# Fitting a nanobody to the helices of a bacterial Hpt protein

How do you grip a surface that is both greasy and charged? The target here, a bacterial Hpt domain-containing protein, offers a helical face where aliphatic side chains lie among arginines, glutamines and acids. A binder has to cover the hydrocarbon without stranding the polar groups away from water.

This design run started from a 113-residue nanobody and tested each variant against the template, meaning the best design up to that point. Every structure and binding effect described here was computed, and none was measured.

Target sequence: MTGNVTVLRPKDSIRQDSAPVVAIYRDLGTAQAEQVVTRALGELALTMSGLAAQVRAHDLNDLSRQLRRLQRMAGQLGMISLGAVAGDVRLCLEQGDVTAFSAVWARLIRVAERSLAPDRSLLDQML

Starting nanobody: EVQLVESGGGVVQPGGSLRLSCVASRITLSGRLMAWYRQTPGNQRDWLATILGDLAAVYADSVKGRFTVSRDNAKNTVYLQMNSLRPEDTALYYCRDFATGYWGQGTLVTVSS

Predicted complex (target, then binder):
């Protein structure tokens, strides 16, 4: 719904919508917004780490529910690509498509690493 | 379809306490940024506090130390505990899910002597 969704650099092929984060800063002010966003990113990173550990251990119990939670968290921060790939993994689980699951899971890991990179300002400078 | 229903408002004397509840239906609150706002006549909605999951909430300076946000995921409910209430806390209180932008109908808190 927002016009702020843009892929700004070829090697940053991660789609993000700035509107949710902008709204957080607008409503809360800089200091409190930074705390909320930092905590949300930390929670997201912990969730991804837990999912990765589950998959490595071949423990797929509750994986679909945890991926839904990840999608909700990504949506809170406007992380379009991360939310989309998490949804794709859920679809692969529902369909029982083992080959697609492996490929889409690898993409989820890459997208999550790119989305959670602590030095996003340096990535912007690489243009 | 998504409903946020606030309750627990009422009339209280200065220095008193109230606990507000926000019950969500058709969405799951786990993993969502939930926030409390209030609005006085004249259409000012002021942000009060935000909570993410089980992590500690972040508060506006005007309510820090007096208001506490908590969450019960089993009941799909967010709470606002308001202590040491003042006449300037009189307002409609709303909860909000940042991702959907959905607002509840609000619950009225009146603090008067």
């Amino acid at each position: 719904m927002t016009g702020n969704v843009t892929v700004l650099r070829p090697k940053d092929s991660i789609r993000q919508d700035s509107a949710p984060v902008v709204a957080i800063y607008r409503d809360l002010g800089t200091a409190q917004a930074e705390q909320v966003v930092t905590r949300a990113l930390g929670e997201l990173a912990l969730t991804m780490s837990g999912l990765a550990a589950q998959v490595r251990a071949h423990d797929l119990n509750d994986l679909s529910r945890q991926l839904r939670r990840l999608q909700r968290m990504a949506g809170q921060l406007g992380m379009i690509s991360l939310g989309a790939v998490a949804g794709d993994v859920r679809l692969c689980l529902e369909q029982g498509d083992v080959t697609a699951f492996s490929a889409v899971w690898a993409r989820l890991i890459r997208v999550a690493e790119r989305s959670l990179a602590p030095d996003r300002s340096l990535l912007d400078q690489m243009l | 379809e998504v409903q946020l229903v606030e309750s627990g408002g009422g009339v209280v004397q200065p220095g008193g306490s109230l606990r507000l509840s926000c019950v969500a239906s058709r969405i799951t609150l786990s993993g969502r940024l939930m926030a409390w706002y209030r609005q006085t006549p004249g259409n000012q909605r002021d942000w009060l506090a935000t909570i993410l999951g089980d992590l500690a909430a972040v508060y506006a300076d005007s309510v820090k130390g007096r208001f506490t946000v908590s969450r019960d995921n089993a009941k799909n409910t967010v709470y606002l505990q308001m202590n040491s209430l003042r006449p300037e806390d009189t307002a409609l209180y709303y909860c909000r899910d940042f991702a959907t932008g959905y607002w509840g109908q609000g619950t009225l808190v009146t603090v008067s002597s």

Numbering is sequential along each chain and follows no antibody scheme. All mutations are in the nanobody.

In the starting model, the binder's CDR1 loop lay against target Arg72 and Gln76, with Leu33 also reaching target Val36. CDR2 covered target Val36 and Arg39, while CDR3 touched target Ile24 and Gln76. Binder Tyr37 and Arg96 both engaged target Asp27.

## 1. Positions 28 and 32

Aspartate in place of Thr28, together with glutamate in place of Arg32, was predicted to diminish binding sharply. Both original CDR1 residues had packed against target Arg72, in Arg32's case despite their like charges. Acids might seem natural partners for that arginine, yet the variant could not be docked with confidence. Neither mutation can be blamed individually.

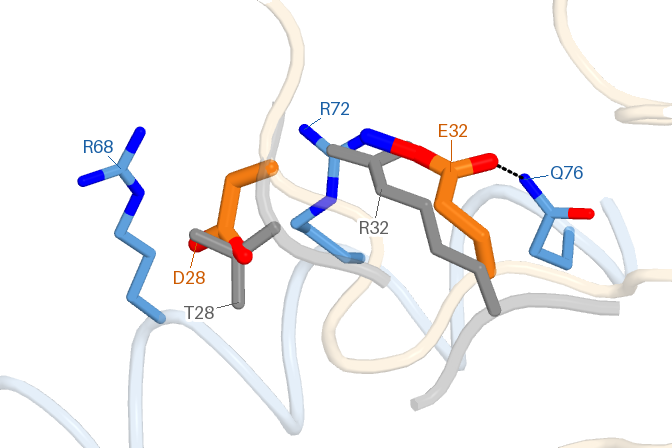
Aspartate at 28 and glutamate at 32 near target Arg68, Arg72 and Gln76, with old side chains gray, new ones orange and target residues blue. Only one of the repeated predictions is pictured each time, with dashes for its possible hydrogen bonds; the description keeps to bonds found in a majority of the models.

## 2. Position 33

Serine in place of Leu33 was strongly disfavored by the calculation. The leucine had packed against target Val36 and Gln76, with a backbone hydrogen bond to the latter. With serine, no reliable binding mode emerged, suggesting that this CDR1 position needs a substantial nonpolar side chain.

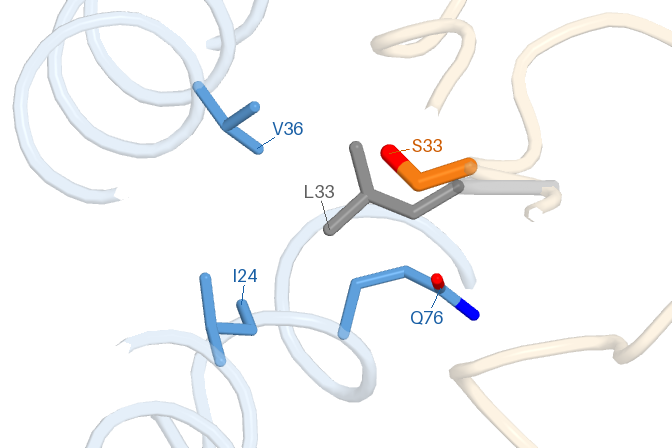
Serine in place of Leu33, overlaid on the earlier pose beside target Ile24, Val36 and Gln76.

## 3. Positions 55 and 98

Glycine in place of Leu55, with tyrosine in place of Phe98, was predicted to boost binding. Position 55 gave up its packing on target Arg39, but its CDR2 neighbors reached target Glu43, Gly53 through a backbone hydrogen bond and Asp54 through packing. In CDR3, the new tyrosine rested on target Ile24 as phenylalanine had. Glycine may have let CDR2 settle differently, though it was not tested alone. This variant became the template.

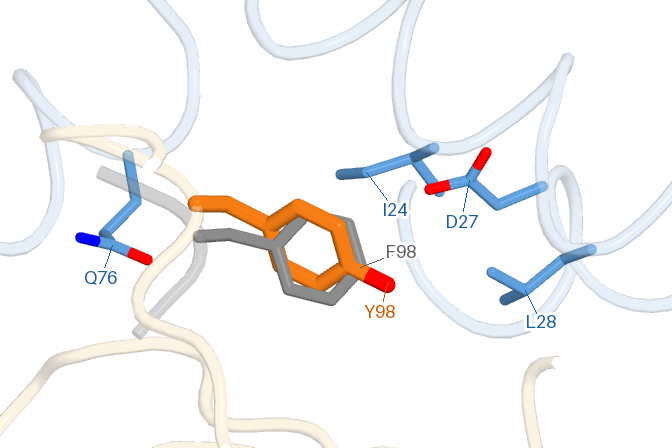
Tyrosine in place of Phe98, with target Ile24, Asp27, Leu28 and Gln76.

## 4. Position 30

Tryptophan in place of Ser30 scored below the template. The CDR1 backbone kept its hydrogen bond to target Arg72, but serine's hydrogen bond to target Arg69 gave way to packing. A large ring may be a poor fit for this arginine-rich spot.

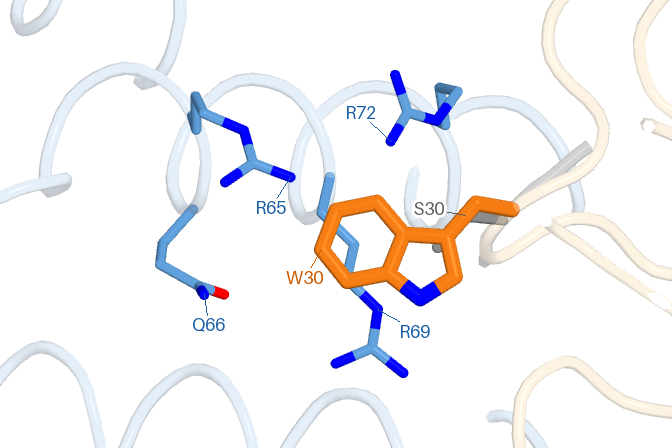
Tryptophan in place of Ser30, with target Arg65, Gln66, Arg69 and Arg72.

## 5. Positions 50 and 52

Proline in place of Thr50, plus alanine in place of Leu52, was predicted to weaken binding. Proline kept threonine's contact with target Val36 and added Leu28. Alanine only grazed target Arg39 and Glu43, whereas leucine had packed on Arg39 and Ala40. Binder Leu33 also traded its packing on target Gln76 for Ile24. Lost bulk or a constrained CDR2 backbone could each be responsible.

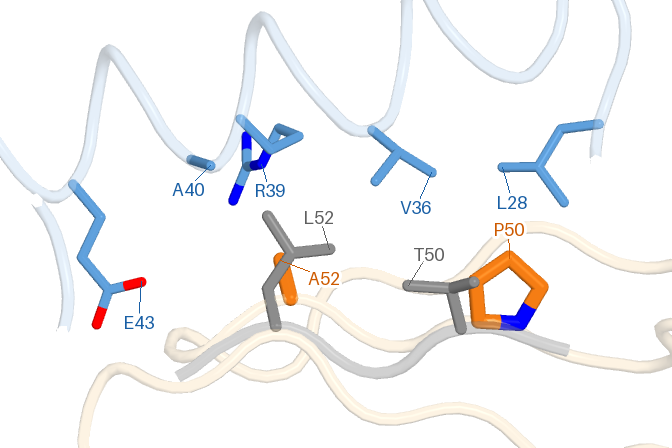
Proline at 50 and alanine at 52, with target Leu28, Val36, Arg39, Ala40 and Glu43.

## 6. Position 52

The calculation disfavored phenylalanine in place of Leu52. The ring retained leucine's contacts with target Arg39 and Ala40 and extended to Val36 and Glu43. Wider contact does not explain a loss, but a rigid ring might sit awkwardly among these residues.

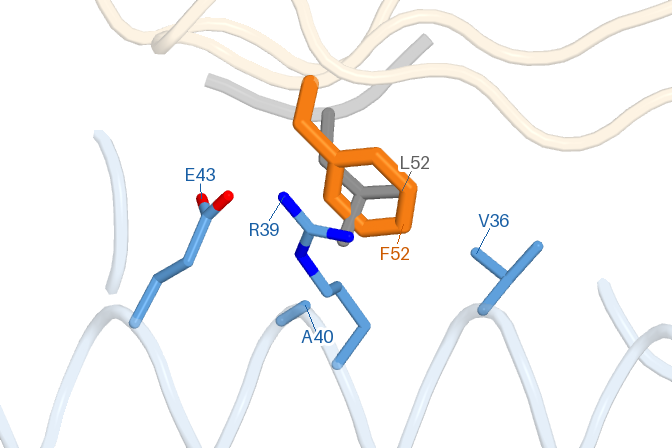
Phenylalanine in place of Leu52, with target Val36, Arg39, Ala40 and Glu43.

## 7. Position 50

Methionine in place of Thr50 left predicted binding about the same. The longer chain reached beyond target Val36 to Ile24 and Leu28, and binder Tyr98 gained a hydrogen bond to target Asp27. Meanwhile, binder Leu33 lost target Val36 and binder Trp47 lost target Gln32. The gains and losses may have canceled, and the template kept threonine.

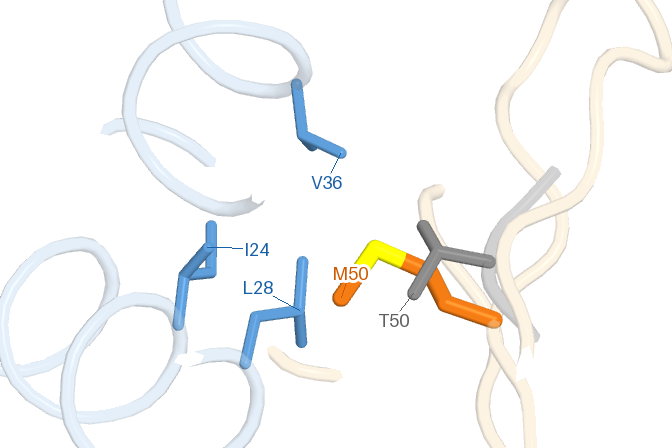
Methionine in place of Thr50, with target Ile24, Leu28 and Val36.

## 8. Position 52

Glutamine in place of Leu52 was predicted to be tolerated, with no real gain. It packed on target Val36 instead of Arg39 and Ala40, while binder Thr50 lost its own contact with that valine. Position 52 apparently accepts a flexible, medium-sized chain even when it is polar. Leucine stayed.

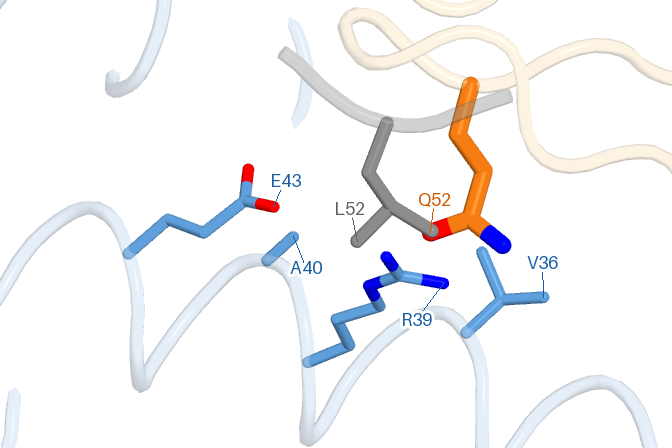
Glutamine in place of Leu52, with target Val36, Arg39, Ala40 and Glu43.

## 9. Position 33

With tyrosine in place of Leu33, binding was predicted to diminish. Tyrosine preserved leucine's contacts, added packing on target Ile24 and made a hydrogen bond to the backbone of target Gln76. Those additions do not account for the result. Taken with the serine variant, it suggests a space suited to leucine's size and shape.

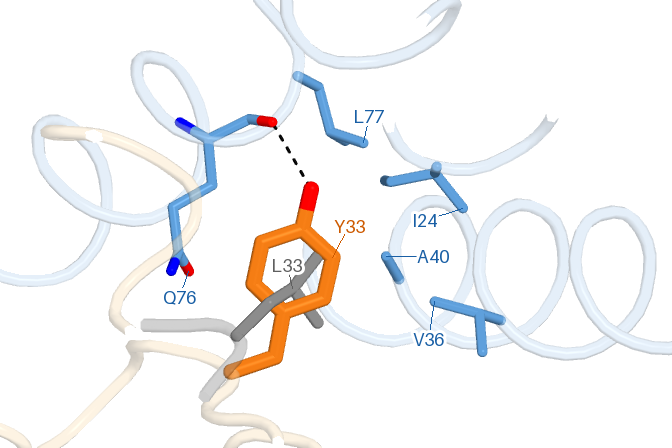
Tyrosine in place of Leu33, with target Ile24, Val36, Ala40, Gln76 and Leu77.

## 10. Position 56

Serine in place of Ala56 was predicted to be advantageous. Either residue only brushed target Arg39, but neighboring binder Ala57 recovered a backbone hydrogen bond to that arginine, present at the start and since lost. The benefit may therefore be indirect, through the shape of CDR2. Ser56 was carried forward.

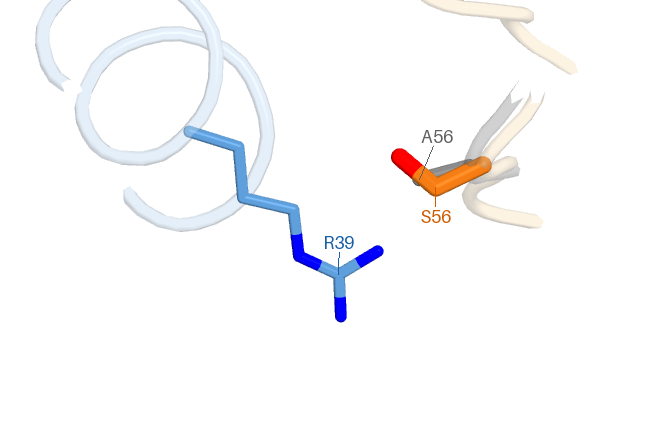
Serine in place of Ala56, beside target Arg39.

## 11. Positions 30 and 98

Glycine in place of Ser30, combined with phenylalanine in place of Tyr98, scored level with the template. Glycine dropped the hydrogen bond to target Arg69 but kept the backbone bond to Arg72. Phenylalanine remained on target Ile24 and also touched Ala23. Neither hydroxyl seemed essential, although the template retained both.

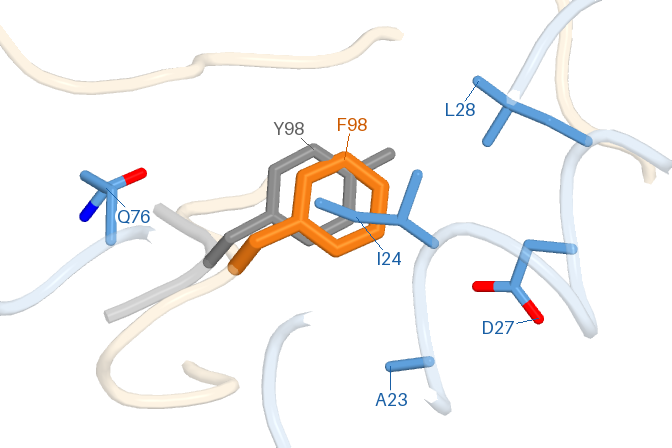
Phenylalanine in place of Tyr98, with target Ala23, Ile24, Asp27, Leu28 and Gln76.

## 12. Position 31

Histidine in place of Gly31 was predicted to be damaging. Glycine had only skimmed target Arg69, Met73 and Gln76, whereas histidine packed on Arg69 and hydrogen-bonded to it. However, binder Thr28 and Ser30 lost their contacts with target Arg72, and binder Arg32 left target Gln76. Making room for the side chain probably displaced CDR1.

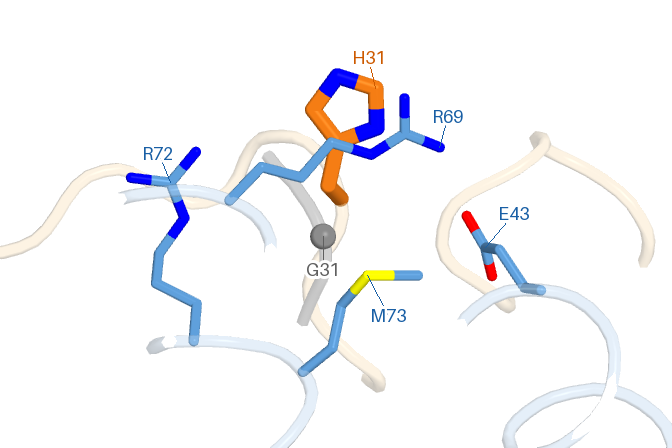
Histidine in place of Gly31, with target Glu43, Arg69, Arg72 and Met73.

## 13. Position 99

Leucine in place of Ala99 was predicted to strengthen binding. Alanine had packed only on target Gln76, while leucine extended this CDR3 contact to Arg72 and Gly75. A target glycine leaves the helix surface open, and leucine plausibly covered that patch.

Binder Gly31 also gained a backbone hydrogen bond to target Gln76, while binder Arg32 and Asp97 lost contact with it. In the framework, Asp61 formed a hydrogen bond to target Gln32. Leu99 joined the template.

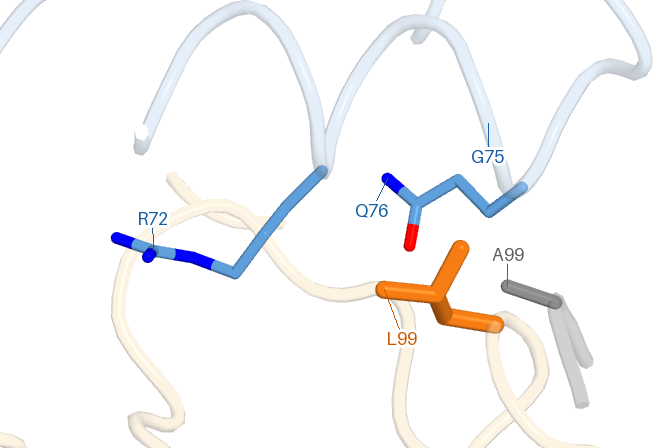
Leucine in place of Ala99, with target Arg72, Gly75 and Gln76.

## 14. Positions 30 and 59

A variant with threonine in place of Ser30 and isoleucine in place of Tyr59 scored below the template. Position 59 in CDR2 went from a faint contact with target Gln32 to a backbone hydrogen bond. Threonine lost serine's bond to target Arg69, and binder Thr28 came away from target Arg72. Glycine had shed the same Arg69 bond without apparent cost, so that loss alone is an unlikely explanation.

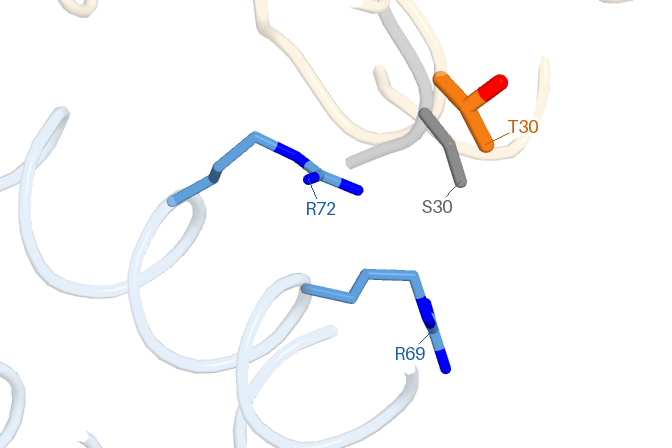
Threonine in place of Ser30, with target Arg69 and Arg72.

## 15. Positions 53 and 98

Asparagine in place of Gly53, with phenylalanine in place of Tyr98, made little difference to predicted binding. Asparagine added a hydrogen bond to target Glu43 alongside the existing backbone one, but binder Ala57 lost its bond to target Arg39, perhaps an even trade. Phenylalanine again sat on target Ile24. Neither mutation was kept.

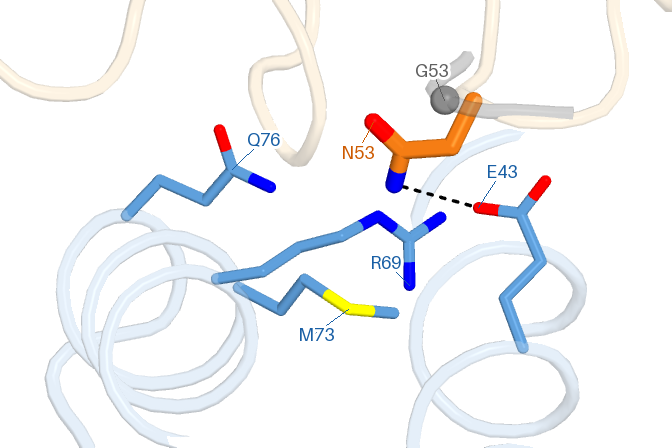
Asparagine in place of Gly53, with target Glu43, Arg69, Met73 and Gln76.

## 16. Positions 32 and 33

Histidine in place of Arg32, alongside threonine in place of Leu33, was predicted to weaken binding severely. The nanobody adopted a different pose, in which histidine made no stable replacement for arginine's contact with target Arg72. Threonine touched only target Val36, where leucine had spanned Val36, Ala40 and Gln76. This echoes the result with serine at 33, though histidine may have contributed.

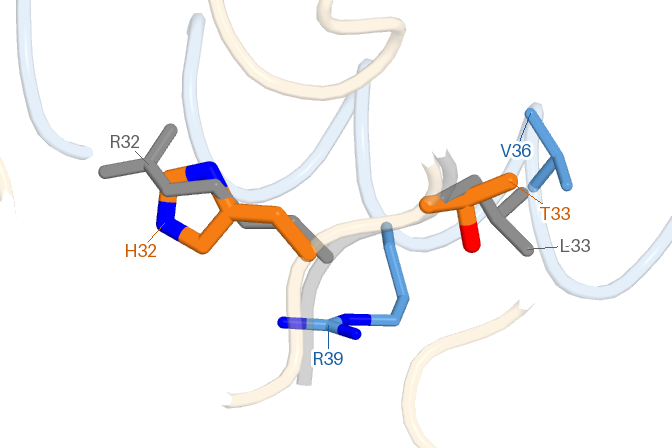
Histidine at 32 and threonine at 33 near target Val36 and Arg39, with the old binder overlaid on the new pose.

## 17. Position 30

The calculation was indifferent to aspartate in place of Ser30. Salt bridges to target Arg65 and Arg69 replaced serine's hydrogen bond to Arg69, and the backbone bond to Arg72 persisted. Charge pairs often repay little more than the cost of shedding their water, which may apply here. Serine remained.

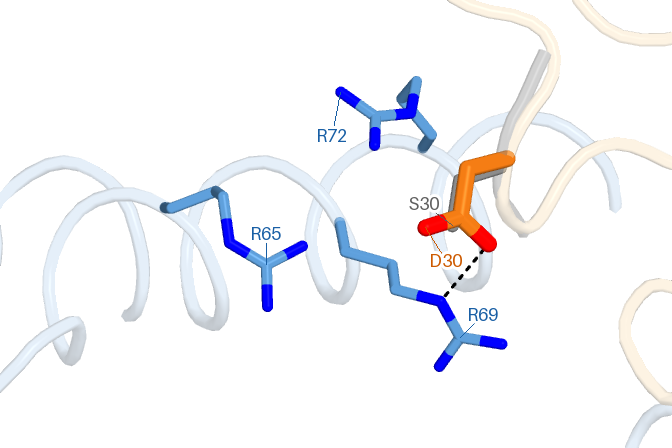
Aspartate in place of Ser30, with target Arg65, Arg69 and Arg72.

## 18. Position 58

Isoleucine in place of Val58 was predicted to be tolerated but no better. This CDR2 residue still packed on target Gln32, Gln35 and Val36, and now reached Arg39. Possibly offsetting that, binder Ala57 and Asp61 lost their hydrogen bonds to target Arg39 and Gln32, respectively. The template kept valine.

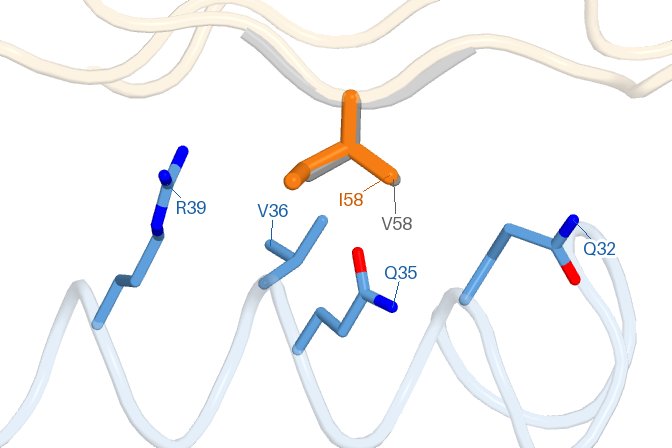
Isoleucine in place of Val58, with target Gln32, Gln35, Val36 and Arg39.

## 19. Positions 58 and 99

Glutamine in place of Val58, paired with serine in place of Leu99, scored far below the template. The pose shifted, and glutamine packed on target Leu28 and Gln32, abandoning Gln35 and Val36. Serine kept target Gly75 and Gln76 but lost Arg72, as did binder Thr28 and Ser30. Making two nonpolar contacts polar probably loosened the fit, but their separate effects are unknown.

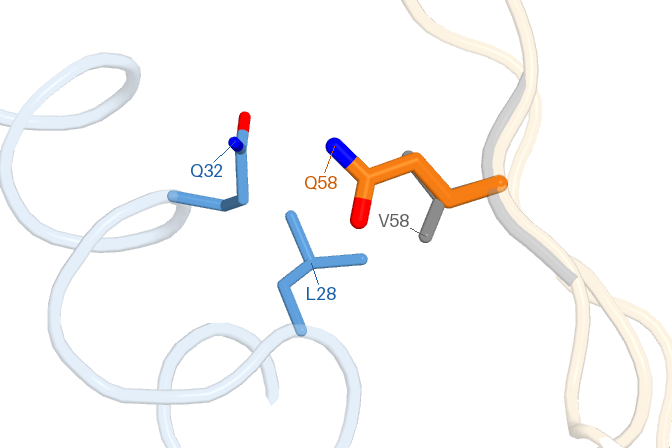
Glutamine in place of Val58 near target Leu28 and Gln32, with the old binder overlaid on the new pose.

## The resulting design

The best design was variant 13, carrying Gly55, Ser56, Tyr98 and Leu99. It scored far above the starting nanobody, and its interface was modelled with confidence.

Final nanobody: EVQLVESGGGVVQPGGSLRLSCVASRITLSGRLMAWYRQTPGNQRDWLATILGDGSAVYADSVKGRFTVSRDNAKNTVYLQMNSLRPEDTALYYCRDYLTGYWGQGTLVTVSS

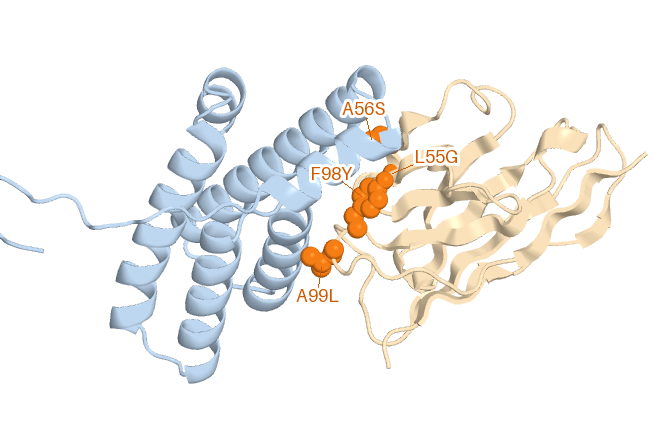
The final complex, with the target pale blue, the binder pale orange and side chains that differ from the start shown as orange spheres.

## What this target wants

The predictions favor medium-sized aliphatic side chains at the main packing sites: binder Leu33 against target Val36, Ala40 and Gln76, Leu99 over target Arg72, Gly75 and Gln76, and valine or isoleucine at 58 against target Gln32, Gln35 and Val36. Either aromatic ring tried at binder position 98 served for target Ile24. Position 52 accepted leucine or glutamine, and position 50 threonine or methionine.

Around that core, the calculations favor Gly31 and a small residue at 30, whose backbones bond to target Gln76 and Arg72. Binder Thr28 and Arg32 also rest on that arginine. In CDR2, the favored loop has Gly55 and Ser56, with nearby backbone groups meeting target Arg39 and Glu43. Binder Tyr37 and Arg96 hold target Asp27 in the final model, though neither was varied.

The predictions argue against shrinking Leu33, against the rings tried at 30, 31, 33 and 52, against paired acids at 28 and 32, and against making 58 and 99 polar together. Extra contacts alone did not reliably improve predicted binding, and variants that pulled CDR1 away from target Arg72 consistently fared worse.